A tryptophan on a strand of the target, a DUF3828 domain-containing protein from the Enterobacter cloacae complex, marked the binding site. Beside it lay a patch of aliphatic side chains bordered by charged residues.

Target sequence: MAPLPKYVSADTIARIGAIQEIPEQELIESDYFTYTQDYAREWIPALRVENARPFLNGEVVQVMEGAGGGRSIHLEVFLRREDDAWKIYRVRDLTNNQEHPIFNAGAIAQAKVAAESGL

Starting nanobody sequence: QVQLVESGGGLAKPGGSLRLSCVATGTIINILFKGWYRQAPGKDRELVAEIKGNGGKNYADSVKGRFTISRDDAKNAVYLQMSDLKSEDTAVYYCNILRLFVTAVVLGLLDYWGQGTRVTVSS

Predicted starting complex, target first:
């Protein structure tokens, strides 16, 4: 699913798109933002903002999201101002200690090399 | 639909004080920031003060030491105490609340804005 430009940093949208254009890449294999492969409307009421702290010129917010079956995922959602509006620019999955590596130039370069070799 | 209702604007003399209030008509969950913005005629809207989920406060340099933001979560309210008013404080003041939401598989941000309350400081 394409990110919503109103709420997400343009740089982040571009990085996600560039990775998704790499054939057979394994860098982003779930929703970039929610770390789920599907979502149900009943999980919306389970969404909670828990904590916030300053980070660089913005804020990092701890968020709990429902994932069905009584499960939850704890995320760190990174926010900054762009053009006088708050934007999401980075999300980490604290529950599984993972992050989609959109800022990892080495991992991206390796995925591109792998794709070229398999073509 | 939740709305923000501002009050407390009006006419003041230089050096005077006003207290702006903003009350939400219903519950807003997952709030990230609450704040006050202002827009003078012919100028862009600017942040005046904000209060974050952890209670941290931020002020525009032009109002530091003169304005104080506060909140009352039980009343769904946010306040701006304005003291030592100056003619350059003349503007329409807007209450803003930013919240987090999720739709399908996307995390997003939603702003709530009031209609604005006019503050005039006569020179």
């Amino acid at each position: 699913m394409a990110p919503l430009p109103k709420y997400v940093s343009a740089d982040t949208i571009a990085r996600i798109g560039a990775i998704q254009e790499i054939p057979e890449q394994e860098l982003i294999e779930s929703d970039y933002f929610t770390y789920t492969q599907d979502y149900a409307r009943e999980w919306i009421p389970a969404l909670r903002v828990e904590n916030a702290r300053p980070f660089l010129n913005g804020e990092v917010v701890q968020v709990m999201e429902g994932a069905g079956g009584g499960r939850s995922i704890h995320l760190e959602v990174f926010l900054r101002r762009e053009d006088d509006a708050w934007k999401i620019y980075r999300v980490r999955d604290l529950t599984n200690n993972q992050e989609h590596p959109i800022f990892n130039a080495g991992a991206i370069a390796q995925a591109k090399v792998a794709a070229e070799s398999g073509l | 639909q939740v709305q923000l209702v501002e009050s407390g604007g009006g006419l003041a003399k230089p050096g005077g004080s006003l207290r702006l209030s903003c009350v939400a008509t219903g519950t807003i969950i997952n709030i990230l920031f609450k704040g006050w913005y202002r827009q003078a005629p012919g100028k862009d809207r600017e942040l005046v003060a904000e209060i974050k989920g952890n209670g941290g406060k931020n002020y525009a340099d032009s109002v530091k030491g003169r304005f104080t933001i506060s909140r009352d979560d039980a009343k769904n309210a946010v306040y701006l105490q304005m003291s030592d008013l100056k003619s350059e404080d003349t503007a329409v003041y807007y209450c803003n609340i930013l919240r987090l939401f999720v739709t399908a598989v996307v995390l997003g941000l939603l702003d709530y804005w009031g209609q604005g309350t006019r503050v005039t400081v006569s020179s």

Numbering is sequential along each chain and follows no antibody scheme. All structures and outcomes here were computed, and though plausible, they remain untested by experiment.

Initially the tryptophan, W86, met binder F33, L98 and L109, while binder L32, L100 and V102 covered the aliphatic patch. Each round mutated the best design so far, called the parent.

## Round 1

Mutation of L to W at position 100, in CDR3, scored below the parent. Leucine had rested against target L47, V49 and V63, whereas the mutant could not be placed reliably. The indole was probably too large for this patch.

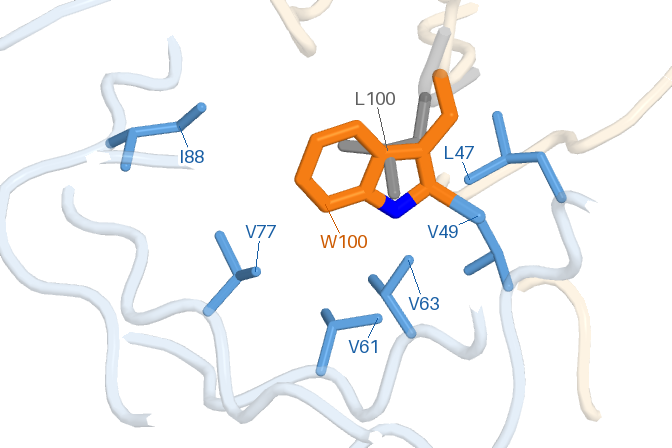
L to W at position 100, with the old side chain in gray, the new in orange, and target residues including L47, V49 and V63 in blue. Each close-up shows one of several predicted models, with close polar atoms joined by dashes; the description keeps to bonds found in a majority of the models.

## Round 2

Together, F to Y at position 33, N to W at position 54 and L to W at position 109 were predicted to be damaging. Binder F33 and L109 had both contacted target L79 and W86, while N54 grazed target A52 and P54. No dependable complex emerged. Crowding was plausible, but no single mutation could be blamed.

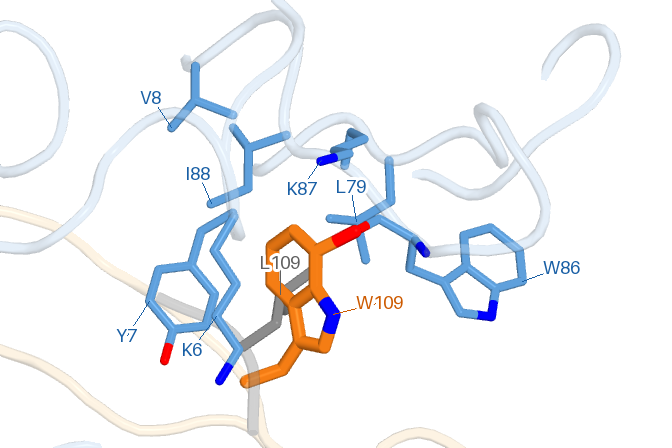
L to W at position 109, with target Y7, L79, W86 and I88.

## Round 3

The combination of N to D at position 30, L to I at position 32 and G to L at position 108 was predicted to be tolerated, scoring level with the parent. Residue 30 kept its hydrogen bond to the target backbone at V49 but lost that at L47. I32 exchanged target V49 for L79, and L108 leaned on target Y7. The binder shifted, with gains and losses apparently cancelling, and the parent was retained.

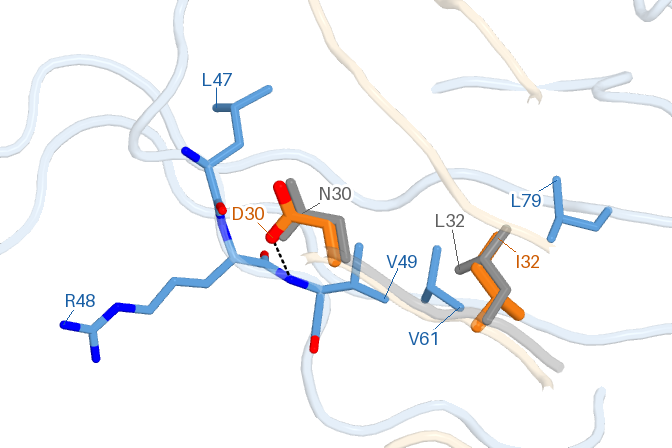
N to D at position 30 and L to I at position 32, with target R48, V49, V61 and L79.

## Round 4

Changing V to I at position 102 was superior by the score. This CDR3 residue still touched target I44 and L47 and now also reached T34 and Y39, suggesting that the extra carbon filled spare room. The mutation was carried forward.

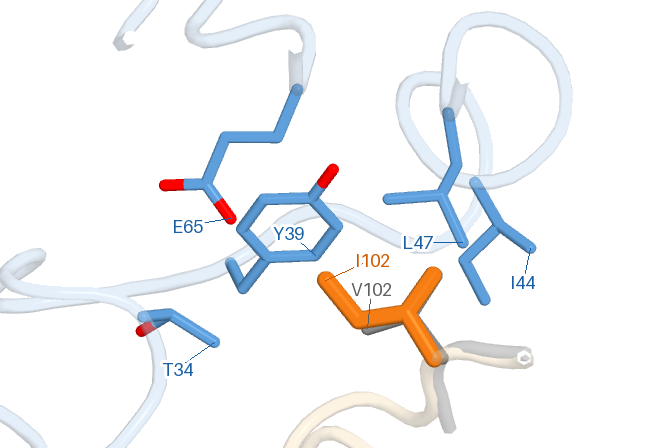
V to I at position 102, with target T34, Y39, I44 and L47.

## Round 5

In CDR2, K to R at position 52 was predicted to be advantageous and was kept. Lysine had formed a salt bridge with target E59. Arginine lost that bridge and approached the like charge of target R81, but lay against both E59 and W86. Packing by its broad guanidinium group may have outweighed the electrostatic cost.

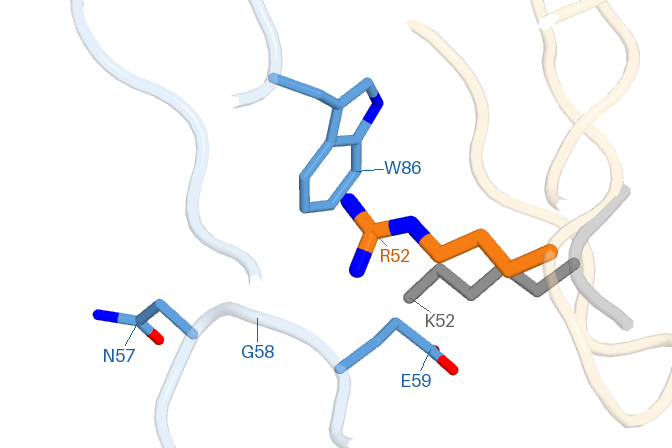
K to R at position 52, with target E59 and W86.

## Round 6

Pairing E to D at position 50 with T to P at position 103 scored far below the parent. E50 had formed a salt bridge with target R81, and T103 had only brushed target Y39. The mutant had no reliable placement. Aspartate may have been too short, or proline may have distorted CDR3.

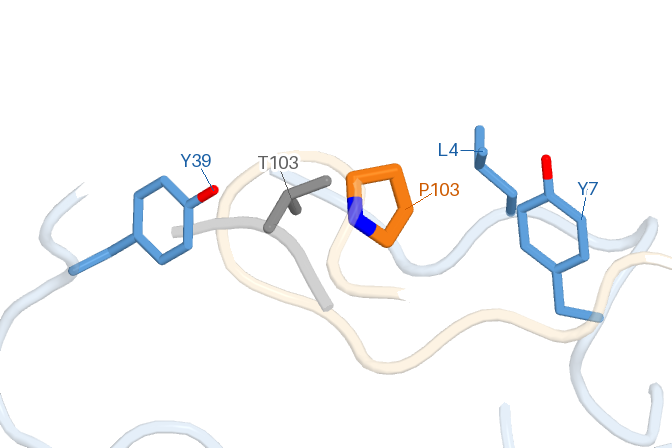
T to P at position 103, with target L4, Y7 and Y39.

## Round 7

The CDR1 mutation F to W at position 33 was inferior by the score. Both rings contacted target E59, L79 and W86. Nearby, binder R52 gained a salt bridge to E59 but left W86, and binder E50 lost its bridge to R81. The larger ring seemed to rearrange its neighbours without finding new partners.

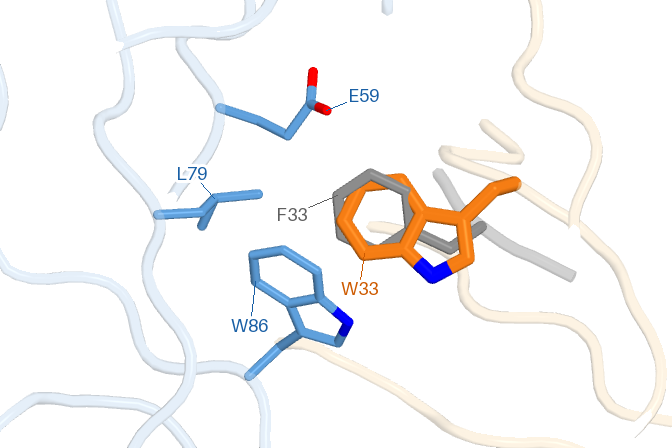
F to W at position 33, with target E59, L79 and W86.

## Round 8

Mutation of L to F at position 100 was predicted to be severely damaging. The ring kept target V49 and V63 and reached V61 and V77, but lost L47, while binder V106 left target L4. As with tryptophan, an aromatic shape appeared to suit this patch less than leucine did.

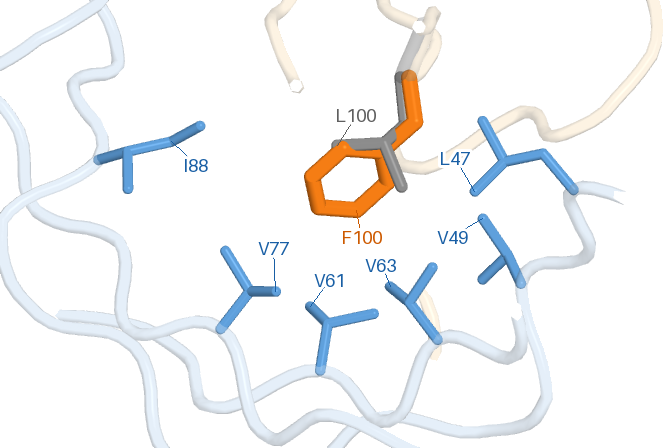
L to F at position 100, with target L47, V49, V61, V63 and V77.

## Round 9

With F to W at position 33 and V to E at position 105, the design scored above the parent and replaced it. W33 kept the same partners as phenylalanine, and the E50 bridge again gave way to one from R52. Residue 105, previously skimming target D31, formed a backbone-to-backbone hydrogen bond with target A2. Since W33 alone had scored lower, E105 evidently made the difference, although a backbone bond did not explain why glutamate helped.

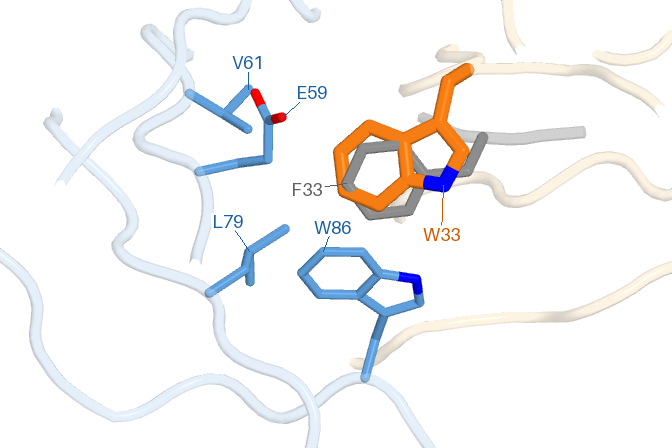
F to W at position 33, with target E59, V61, L79 and W86.

## Round 10

Three mutations, K to R at position 34, G to I at position 53 and A to P at position 104, were jointly superior by the score, and all were kept. Residue 34 made no persistent target contact in either form. Unlike glycine, I53 reached target V49, N51 and A52. P104 settled against target R41, which alanine had only grazed. Added packing and a stiffer CDR3 could each have contributed.

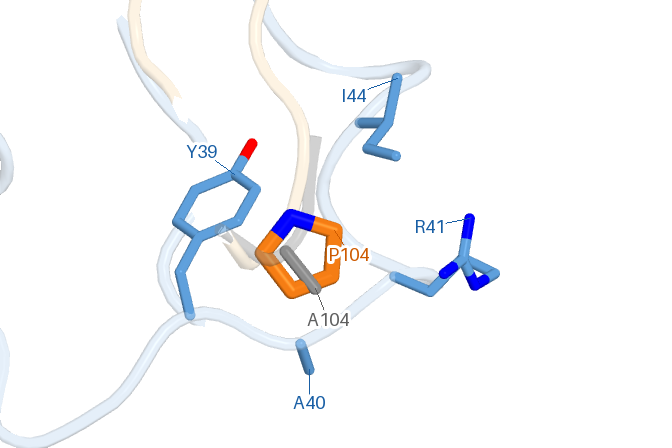
A to P at position 104, with target Y39, A40, R41 and I44.

## Round 11

Combining N to K at position 30, I to M at position 53 and L to V at position 98 scored far below the parent, and no trustworthy complex was obtained. N30 had hydrogen-bonded to the backbone of target L47 and V49, a geometry that lysine would struggle to copy. The packing of I53, and of L98 against target W86, may also have suffered.

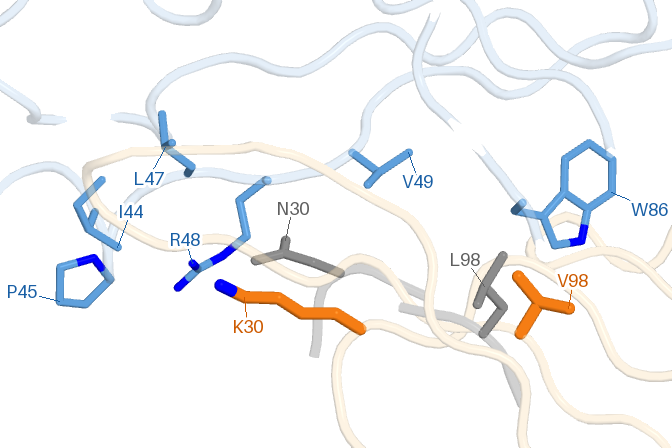
N to K at position 30 and L to V at position 98, with target L47, V49 and W86.

## Round 12

Reverting I to G at position 53 and I to V at position 102 was predicted to be strongly damaging. Glycine gave up target V49, N51 and A52, and valine gave up M1 and Y39. The backbone bond from E105 to target A2 also disappeared. Together, the isoleucines appeared to supply useful reach.

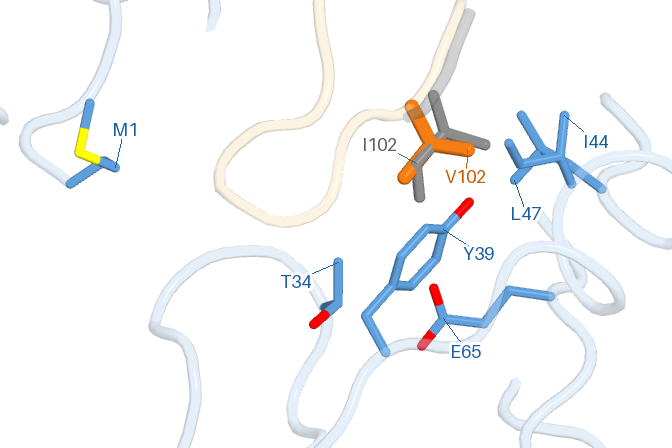
I to V at position 102, with target M1, Y39, I44 and L47.

## Round 13

Changing L to R at position 109 was far inferior by the score. This CDR3 leucine had nestled against target L79, W86 and K87, and the mutant's position was uncertain. A positive charge was probably unwelcome on a nonpolar surface next to a lysine.

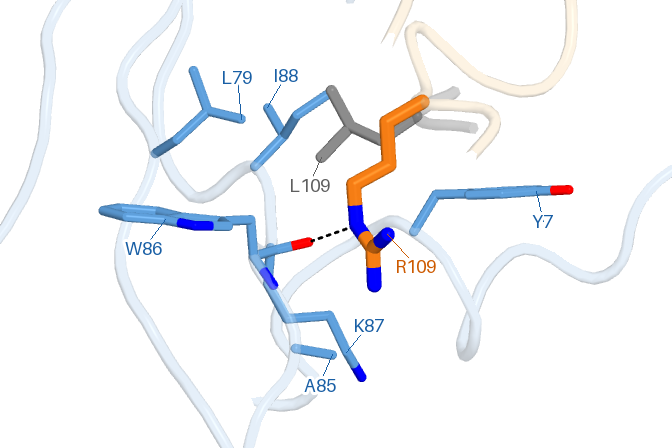
L to R at position 109, with target L79, W86 and K87.

## Round 14

The design with V to P at position 106 and G to D at position 108 scored far below the parent. V106 had covered target L4 and Y7, while G108 lightly touched Y7 and I88. Both new residues met target P5 instead, and the binder shifted, losing CDR2 contacts with target N51 and P54. Adding proline and removing glycine may have reshaped CDR3.

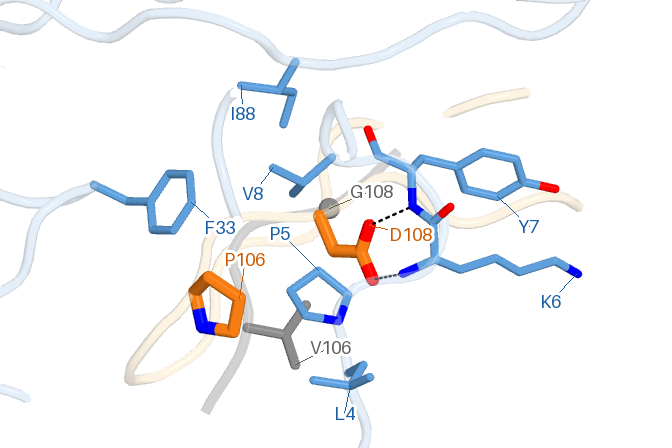
V to P at position 106 and G to D at position 108, with target L4, P5 and Y7.

## Round 15

Mutating V to T at position 106 and G to V at position 108 was predicted to be highly damaging. V108 contacted target Y7, but the more polar T106 abandoned L4 and Y7, and binder R52 and I53 lost some packing. New bonds, including a salt bridge from E105 to target R41, did not compensate. Because round 3 had tolerated leucine at 108, position 106 was the likelier cause, though it was never changed alone.

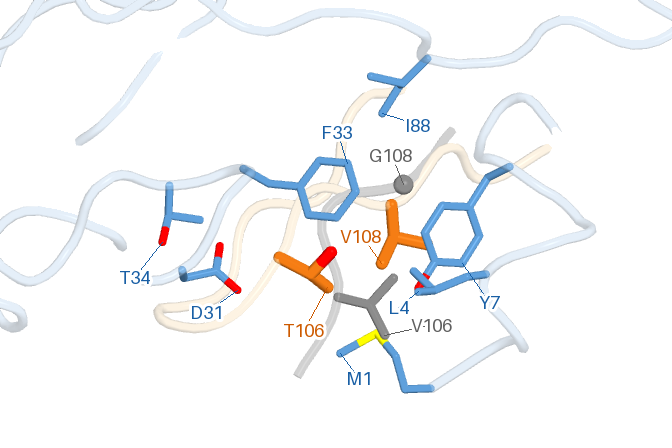
V to T at position 106 and G to V at position 108, with target L4, Y7 and T34.

## What the predictions favored

The best design came from round 10 and scored far above the start, with a confidently modelled interface. It carried W33, R34, R52, I53, I102, P104 and E105.

Final sequence: QVQLVESGGGLAKPGGSLRLSCVATGTIINILWRGWYRQAPGKDRELVAEIRINGGKNYADSVKGRFTISRDDAKNAVYLQMSDLKSEDTAVYYCNILRLFITPEVLGLLDYWGQGTRVTVSS

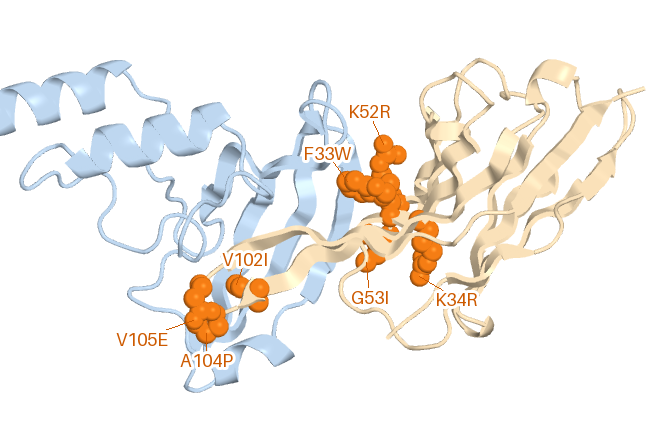
The final complex, with the target in pale blue, the binder in pale orange and side chains differing from the start as orange spheres.

The predictions favored branched aliphatic side chains in CDR3: leucine at 100 against target V49 and V63, isoleucine at 102 among Y39, I44 and L47, valine at 106 against L4 and Y7, and leucines at 98 and 109 on W86. An aromatic residue at 33 and arginine at 52 suited the edge near target E59. Binder N30 and E105 supplied hydrogen bonds to the target backbone, while I53 and P104 added packing but were supported only in combination.

The clearest things to avoid were aromatic rings at 100 and arginine at 109. Less certainly, the predictions also disfavored tryptophan at 109, lysine at 30, proline at 103, and proline or threonine at 106.